Fitting an antibody to a helical face of a transposase

This site on a transposase, whose sequence here may be just one domain, poses a problem of mixed chemistry. Its helices display aromatic and aliphatic side chains right beside charged and polar ones, and the binder, an antibody Fv, meets both kinds at once. Every structure and every effect on binding described here is a computer prediction, with no measurement behind it.

Target sequence: MNEDGFFNLAGAIILQAVKDYRGALKTLKKYPYSIEANKMKSNVERFFRSRWYSELTNIDGKMLIKKLRDEVK

Starting design: VH: QVQLVQSGAEVKKPGASVKVSCKASGYTIIYSFIQWVRQAPGQGLEWMGEIGVRKGSTEYTENFKDRVTMTRDTSTSTVYMELSSLRSEDTAVYYCARSPPGPRYEGVMDVWGQGTLVTVSS VL: DIQMTQSPSSLSASVGDRVTITCGASENIDSYVNWYQQKPGKAPKLLIYGADNLEDGVPSRFSGSGSGTDFTLTISSLQPEDFATYYCQNVDSLPLTFGQGTKVEIK

Predicted starting complex, target first:
């Protein structure tokens, strides 16, 4: 198992999802009915709560959602 | 370049077990879920279950949970599906498929193995 | 379990026709639907994920739409190589159920 390669890829996936979530939350603050931003928010929250996210990291996905929502408001 | 290569066709008698292998190449298998789907002759696709390769977590449909076991060997980049107590209606092509990492990709099957025909006859 | 019901079960169409296949879910699954193409003797191939995202390498004549319970796969101009069976799939929740398939015949 290539642990260095795994941690780099898993980190990149999670960081991209965080970036997309922050962007969606910012858009929803100005445009609460944005179809694209609501879709992105839902997709990323589902991912953070998924068995798939739990395969990538031990970081609590529900706590991450709460932290990122608190950042915007 | 990503491939899933399955073990060869099997002929079994009722009551036996079969173990189908699915070997990944071109990517690191722990970055995926592996799905198992079967297709009886002339029929549609039937999802059997999945295995998260890094931690080995499994989910099976009710129809198969008492007879199916999915395992993995990360050192050989291989997952296995074993189906026990075979019946004639288990005659089917058995596919493995990869679910890639990331949002929107849960349950998506972007790369499929070539399929393994399992024939159950007396 | 979420039931996925495709319509029609089969169809015949001419090269160049616009073809529409529908898939109905037994409960709201938002946009968590995939579409696959399967040619005889071959494994299925992913066409559309998340209801409307075209998989890389899939021709742009394929498109998906819908949300909630009603979903559509459209082939804007049917080609001879599109002779196949098409499946929708629930990916909102386990089990990851498939529709029964739609066989497209070119005439």
């Amino acid at each position: 198992m290539n642990e260095d390669g795994f941690f780099n890829l898993a980190g990149a996936i999670i960081l991209q999802a965080v970036k997309d979530y922050r962007g969606a939350l910012k858009t929803l603050k100005k445009y609460p009915y944005s179809i694209e931003a609501n879709k992105m928010k839902s997709n990323v929250e589902r991912f953070f709560r998924s068995r798939w996210y739990s395969e990538l990291t031990n970081i609590d996905g529900k706590m991450l959602i709460k932290k990122l929502r608190d950042e915007v408001k | 370049q990503v491939q899933l290569v399955q073990s060869g066709a099997e002929v079994k008698k009722p009551g036996a077990s079969v173990k189908v292998s699915c070997k990944a190449s071109g990517y690191t298998i722990i970055y995926s879920f592996i799905q198992w789907v079967r297709q009886a002759p002339g029929q549609g696709l039937e999802w059997m279950g999945e295995i998260g390769v890094r931690k080995g977590s499994t989910e099976y449909t009710e129809n198969f949970k008492d007879r199916v076991t999915m395992t993995r060997d990360t050192s050989t980049s291989t997952v296995y599906m074993e189906l026990s107590s075979l019946r004639s209606e288990d005659t089917a092509v058995y596919y493995c498929a990869r679910s890639p990492p990331g949002p929107r990709y849960e349950g998506v099957m972007d790369v499929w193995g070539q399929g393994t025909l399992v024939t159950v006859s007396s | 379990d979420i039931q996925m019901t495709q319509s029609p079960s089969s169809l015949s169409a001419s090269v160049g026709d616009r073809v529409t296949i529908t898939c109905g879910a037994s409960e709201n699954i938002d946009s968590y639907v995939n579409w696959y193409q399967q040619k005889p003797g071959k494994a299925p191939k992913l066409l559309i994920y998340g209801a409307d995202n075209l998989e890389d390498g899939v021709p742009s004549r394929f498109s998906g739409s819908g949300s909630g319970t009603d979903f559509t796969l459209t082939i804007s101009s049917l080609q001879p190589e599109d002779f196949a069976t098409y499946y929708c799939q629930n990916v909102d929740s386990l089990p990851l159920t498939f529709g029964q398939g739609t066989k497209v015949e070119i005439k």

Numbering is sequential along each chain. Antibody residues carry the prefix VH or VL, and all others belong to the target. At the start, the VH loops reach from Phe6 and Ile13 across Phe47 and Trp52 to Arg51 and Glu55, while VL meets Lys39, Asn43 and Arg46. Each variant is made from, and compared with, the best design so far, called the working design.

1. What happens with VH Gly52→Tyr + VH Thr58→Met, at CDR-H2 positions that only graze Glu55 and Arg51, respectively? Computed binding goes down, and the working design stays as it is. The variant cannot be placed reliably on the target, so its contacts are unknown. A ring may not fit where glycine sits, though the methionine could also be responsible.

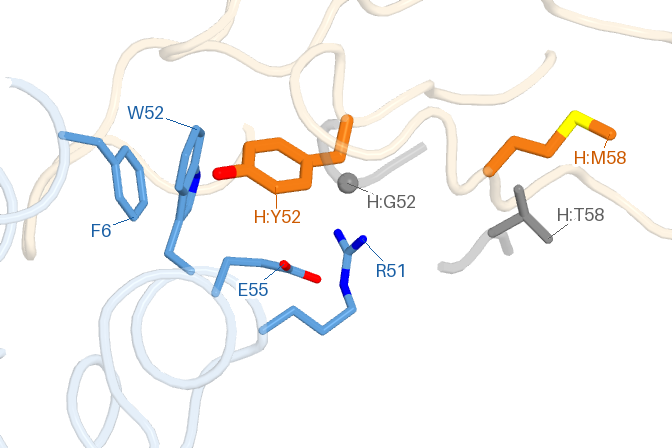
VH Gly52→Tyr + VH Thr58→Met near Phe6, Arg51, Trp52 and Glu55, with old side chains gray, new ones orange and target residues blue. Throughout, dashed lines are the polar contacts of just the one model drawn; the discussion ignores those that don't recur across predictions.

2. VH Lys55 lies against Glu55 and hydrogen-bonds to it, to Asn58 and to the Ser54 backbone, while VH Arg104 rests on Asn43. What does VH Lys55→Tyr + VH Arg104→Leu do? Predicted binding holds about level, and neither mutation is kept. The tyrosine still touches Glu55 without the hydrogen bonds, and the leucine still touches Asn43. Those bonds may be worth little if water competes for them.

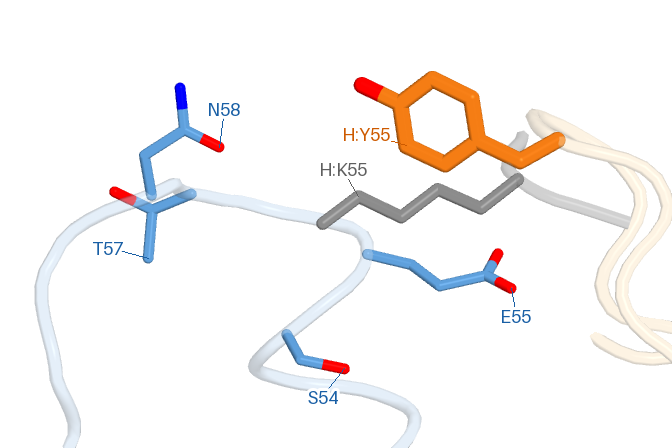
VH Lys55→Tyr beside Ser54, Glu55, Thr57 and Asn58.

3. In CDR-H3, VH Ser99 brushes Trp52, and VH Gly102 brushes Ile13, Phe47 and Trp52. How does VH Ser99→Arg + VH Gly102→Lys fare? It brings a predicted loss and is dropped. No trustworthy structure emerges, but two long, positive side chains plausibly suit these nonpolar neighbours poorly.

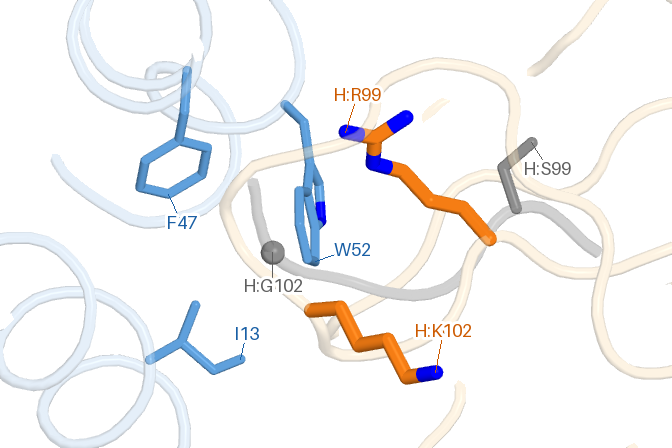
VH Ser99→Arg + VH Gly102→Lys with Ile13, Phe47 and Trp52.

4. VL Asp52 forms a salt bridge with Lys39, and VL Asp92 forms one with Arg46. What follows from VL Asp52→Asn + VL Asp92→Leu? Computed binding hardly moves, so the aspartates stay. Both bridges vanish in the variant, although the leucine retains this position's backbone hydrogen bond to Arg46. The two charge pairs seem to add little net benefit.

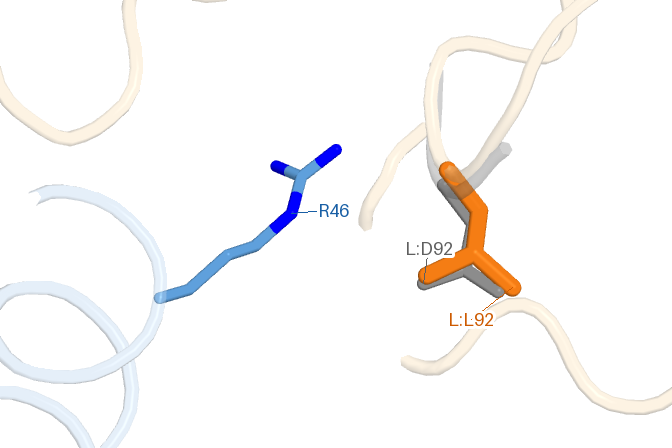
VL Asp92→Leu next to Arg46.

5. What about VH Gly102→Tyr alone, replacing the glycine that skims Ile13, Phe47 and Trp52? The prediction is essentially unchanged, and glycine remains. The ring settles against Ile13, but VH Glu106 leaves Phe47 and VL Asp52 loses its bridge to Lys39. There appears to be room for bulk here, with the new contact perhaps offset by those lost.

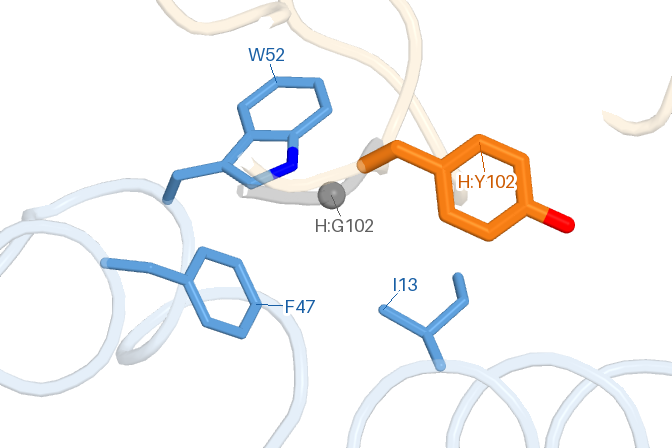
VH Gly102→Tyr with Ile13, Phe47 and Trp52.

6. VH Pro101 sits against Ile13 and Trp52, and VH Pro103 against Phe47. Where does VH Pro101→Thr + VH Pro103→Arg lead? It makes no clear difference to predicted binding, and the prolines stay. The threonine makes only glancing contacts, while the arginine lies along Ala17 and Phe47 and forms a salt bridge with Asp20. Looser packing at one position may cancel added contact at the other.

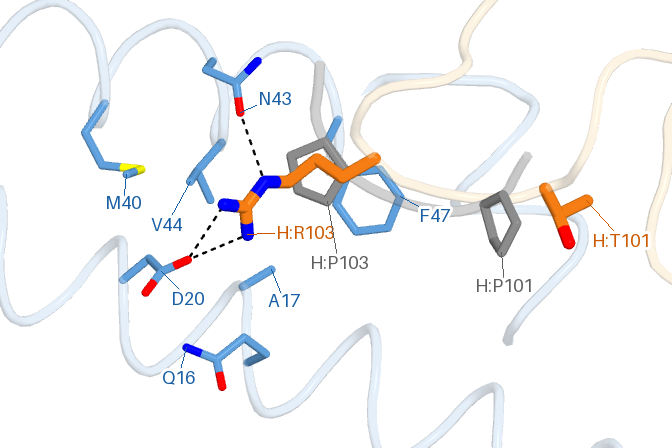
VH Pro101→Thr + VH Pro103→Arg, with target residues including Ala17, Asp20 and Phe47.

7. How does VH Lys55→Arg compare, given the lysine's hydrogen bonds to Ser54, Glu55 and Asn58? Computed binding is about the same, so lysine is retained. Arginine reproduces all these bonds and the packing against Glu55, which suggests that either long, positive side chain can do this job.

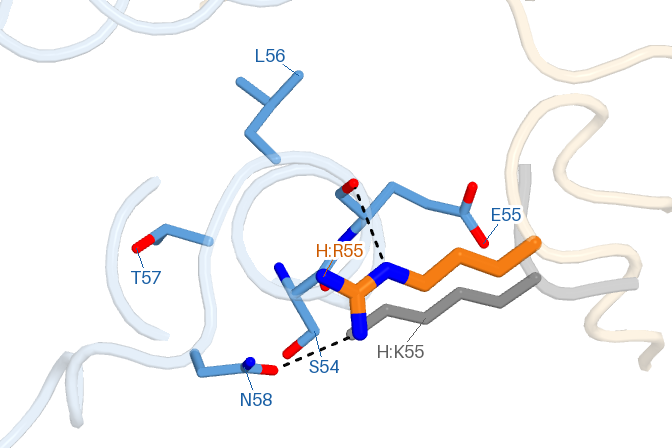
VH Lys55→Arg beside the target stretch from Ser54 to Asn58.

8. VH Glu106 in CDR-H3 leans on Phe47. What is the effect of VH Glu106→Ile? The result is a predicted gain, and the mutation enters the working design. Isoleucine touches Arg46 and Trp52 as well as Phe47, although VH Pro101 gives up its contact with Trp52. A branched hydrocarbon probably suits these aromatic rings better than a carboxylate, which is costly to strip of water.

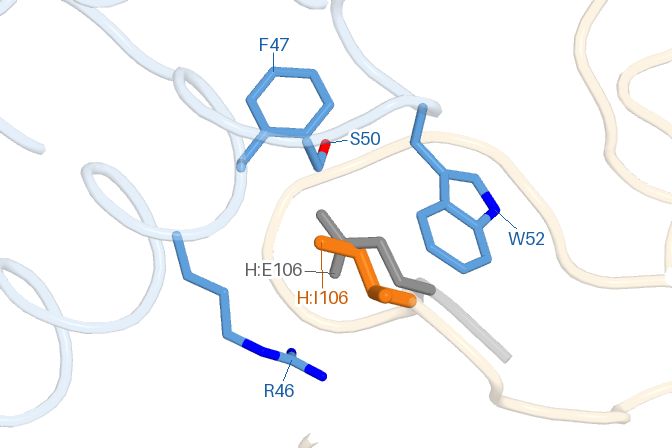
VH Glu106→Ile with Arg46, Phe47, Ser50 and Trp52.

9. VH Ser57 hydrogen-bonds to Arg51 and Glu55, while VL Tyr32 hydrogen-bonds to Asn43 and lies against Arg46. What comes of VH Ser57→Gly + VL Tyr32→Trp? Computed binding falls, and the pair is discarded. Glycine scarcely reaches the serine's partners, and tryptophan touches Asn43 and Arg46 without the hydrogen bond. Losing either hydroxyl could explain the decline.

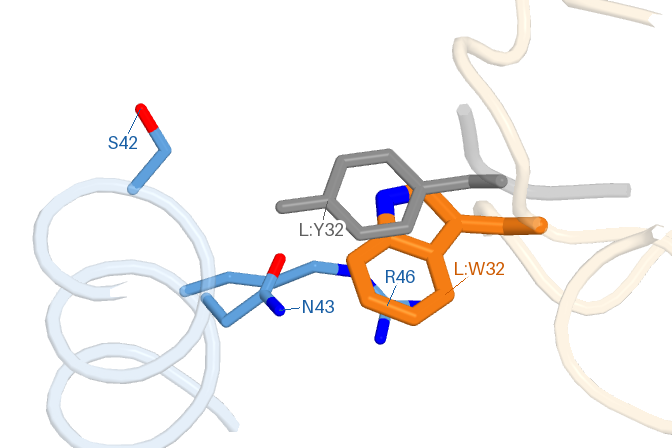
VL Tyr32→Trp near Ser42, Asn43 and Arg46.

10. The ring of VH Phe33 in CDR-H1 spans Arg51, Trp52 and Glu55, whereas VH Thr58 just grazes Arg51. Which way does VH Phe33→Leu + VH Thr58→Ile go? A predicted loss keeps it out of the working design. Leucine reaches only Trp52, and the isoleucine remains peripheral. The missing broad, flat ring is the likelier cause, though neither mutation is tested alone.

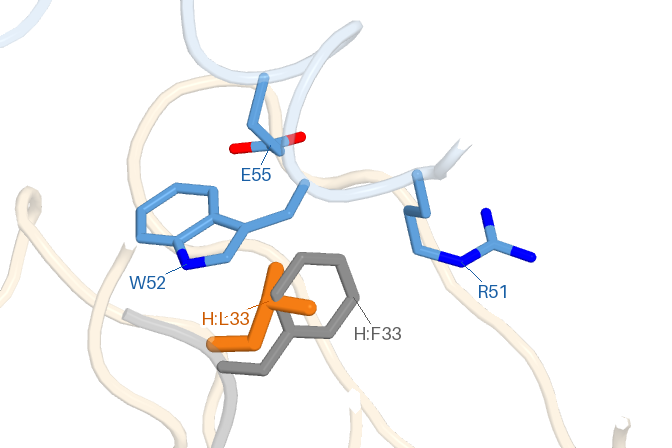
VH Phe33→Leu with Arg51, Trp52 and Glu55.

11. What does VL Tyr32→Pro do in CDR-L1, where the tyrosine engages Asn43 and Arg46? Predicted binding drops, and tyrosine stays. Proline makes no lasting contact with the target, and VH Pro103 also loses touch with Asn43 and Val44. Proline lacks the tyrosine's reach and hydroxyl, and its constrained backbone may also reshape the loop.

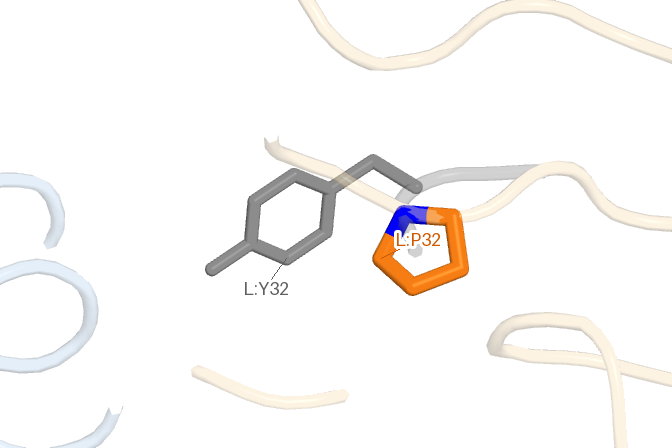
VL Tyr32→Pro, with the earlier binder laid onto the new pose and no target residues drawn.

12. VH Arg54 hydrogen-bonds to Glu55, and VH Lys55 to Ser54, Glu55 and Asn58. How does the interface respond to VH Arg54→Phe + VH Lys55→His? Computed binding goes down, so neither is adopted. Phenylalanine meets Glu3, Phe6 and Phe7 but forms no bond to Glu55, and histidine holds only Glu55. Since tyrosine at VH 55 sheds hydrogen bonds without evident cost in variant 2, suspicion falls more on the loss of the arginine.

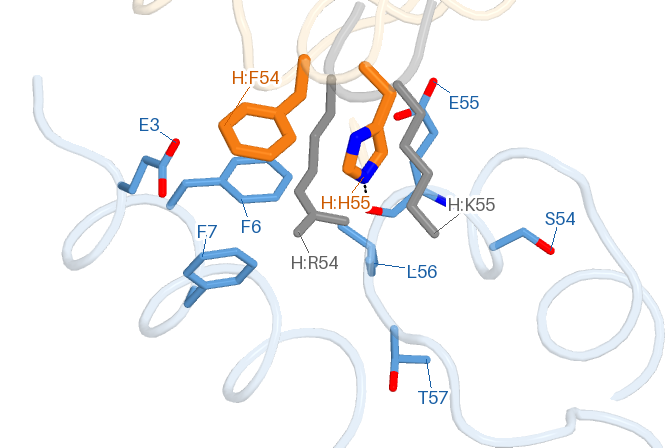
VH Arg54→Phe + VH Lys55→His, with target residues including Glu3, Phe6, Phe7 and Glu55.

13. VH Tyr31 now rests on Leu9 and Ala10, and VL Ser31 lightly brushes Lys39. What results from VH Tyr31→Thr + VL Ser31→Phe? Computed binding goes up, and both are carried forward. Threonine nestles among Phe6, Leu9 and Leu56, while phenylalanine covers Lys39, Ser42 and Asn43, and neighbouring VL Tyr32 gains a hydrogen bond to Ser42. A compact side chain may fit the nonpolar patch better, and a ring can cover helix surface beyond serine's reach. Either or both could account for the gain.

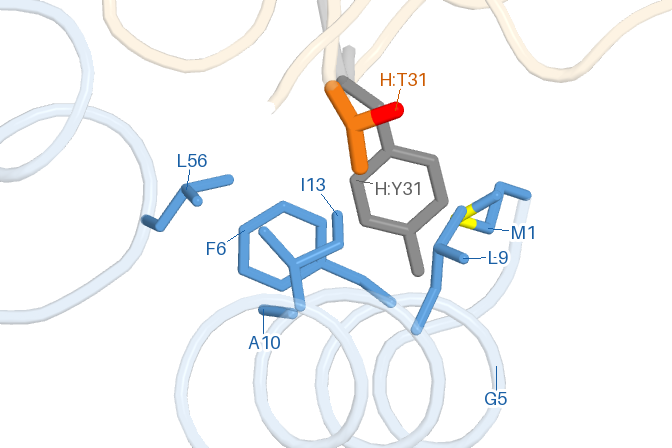
VH Tyr31→Thr, with target residues including Phe6, Leu9, Ala10 and Leu56.

14. VH Ile106 contacts Arg46, Phe47 and Trp52, and VL Phe31 contacts Lys39, Ser42 and Asn43. What happens with VH Ile106→Asp + VL Phe31→Asn? The predicted loss is large, and the variant is set aside. Aspartate only skims Arg51, and asparagine finds no steady partner, so two packed patches disappear together. This fits the preference for hydrocarbon over carboxylate seen in variant 8, though the asparagine may share the blame.

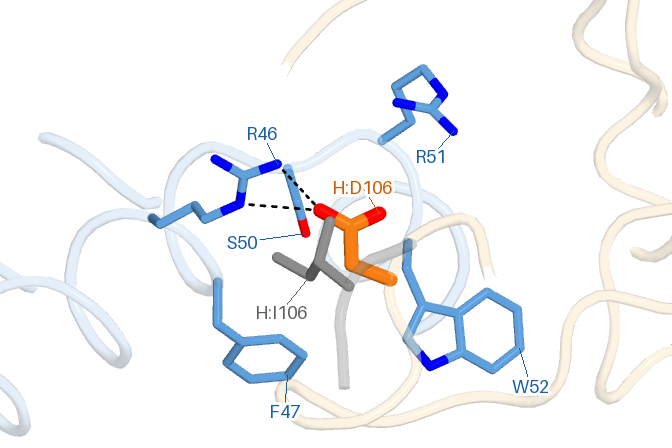
VH Ile106→Asp with Arg46, Phe47, Ser50, Arg51 and Trp52.

15. VH Tyr27 has no stable contact with the target, and VL Asp92 now holds Arg46 only through its own backbone. How does VH Tyr27→Ala + VL Asp92→Tyr turn out? It yields a predicted gain, and both mutations join the working design. The alanine is likewise out of contact, and the new tyrosine keeps the same backbone bond, so local contacts do not explain the result. Farther off, VH Thr31 reaches Ile13 and VH Glu59 forms a salt bridge with Arg51, while VH Ser57 loses some hydrogen bonding.

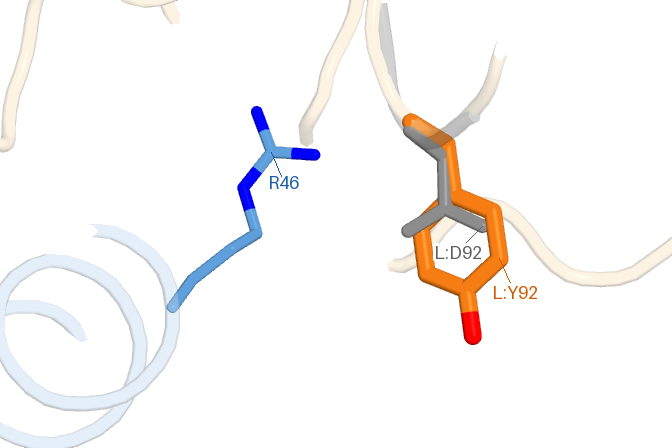
VL Asp92→Tyr next to Arg46.

The best design overall is variant 15, which carries VH Tyr27→Ala + VH Tyr31→Thr + VH Glu106→Ile + VL Ser31→Phe + VL Asp92→Tyr. It shows a large predicted gain over the start, and its interface is modelled with confidence.

Final design: VH: QVQLVQSGAEVKKPGASVKVSCKASGATIITSFIQWVRQAPGQGLEWMGEIGVRKGSTEYTENFKDRVTMTRDTSTSTVYMELSSLRSEDTAVYYCARSPPGPRYIGVMDVWGQGTLVTVSS VL: DIQMTQSPSSLSASVGDRVTITCGASENIDFYVNWYQQKPGKAPKLLIYGADNLEDGVPSRFSGSGSGTDFTLTISSLQPEDFATYYCQNVYSLPLTFGQGTKVEIK

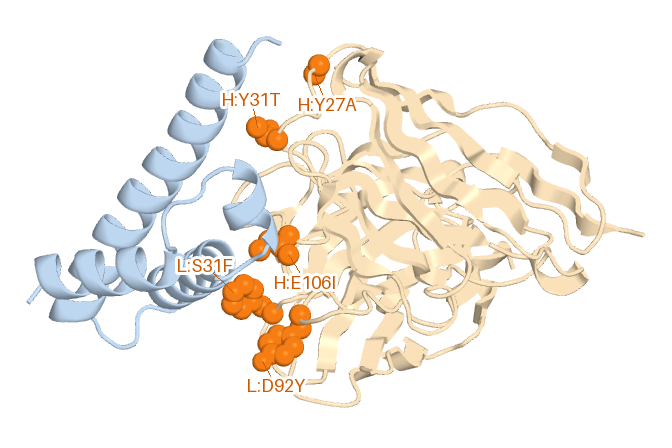
The whole final complex, with the target pale blue, the binder pale orange and side chains that differ from the start as orange spheres.

What, then, does this target want? The predictions most clearly favor a nonpolar side chain such as isoleucine at VH 106, against Arg46, Phe47 and Trp52. They also favor, as a pair, a compact residue at VH 31 among Phe6, Leu9 and Leu56 and a ring at VL 31 over Lys39, Ser42 and Asn43. Tyrosine at VL 32 supplies both packing and hydrogen bonds, and the ring of VH Phe33 appears worth keeping. Around Arg51 and Glu55, the favored design stays polar, using VH Glu50, VH Arg54, VH Ser57 and VH Glu59. VH 55 is more tolerant, and VH Ala27 with VL Tyr92 is favored for reasons that remain unclear.

The predictions argue against a carboxylate at VH 106 and proline at VL 32. On the weaker evidence of paired mutations, they also discourage bulk at VH 52, positive charges at VH 99 and VH 102 together, and giving up the hydrogen-bonding side chains at VH 54 or VH 57. Overall, they favor covering the target's nonpolar patches closely while keeping polar partners beside its charged residues.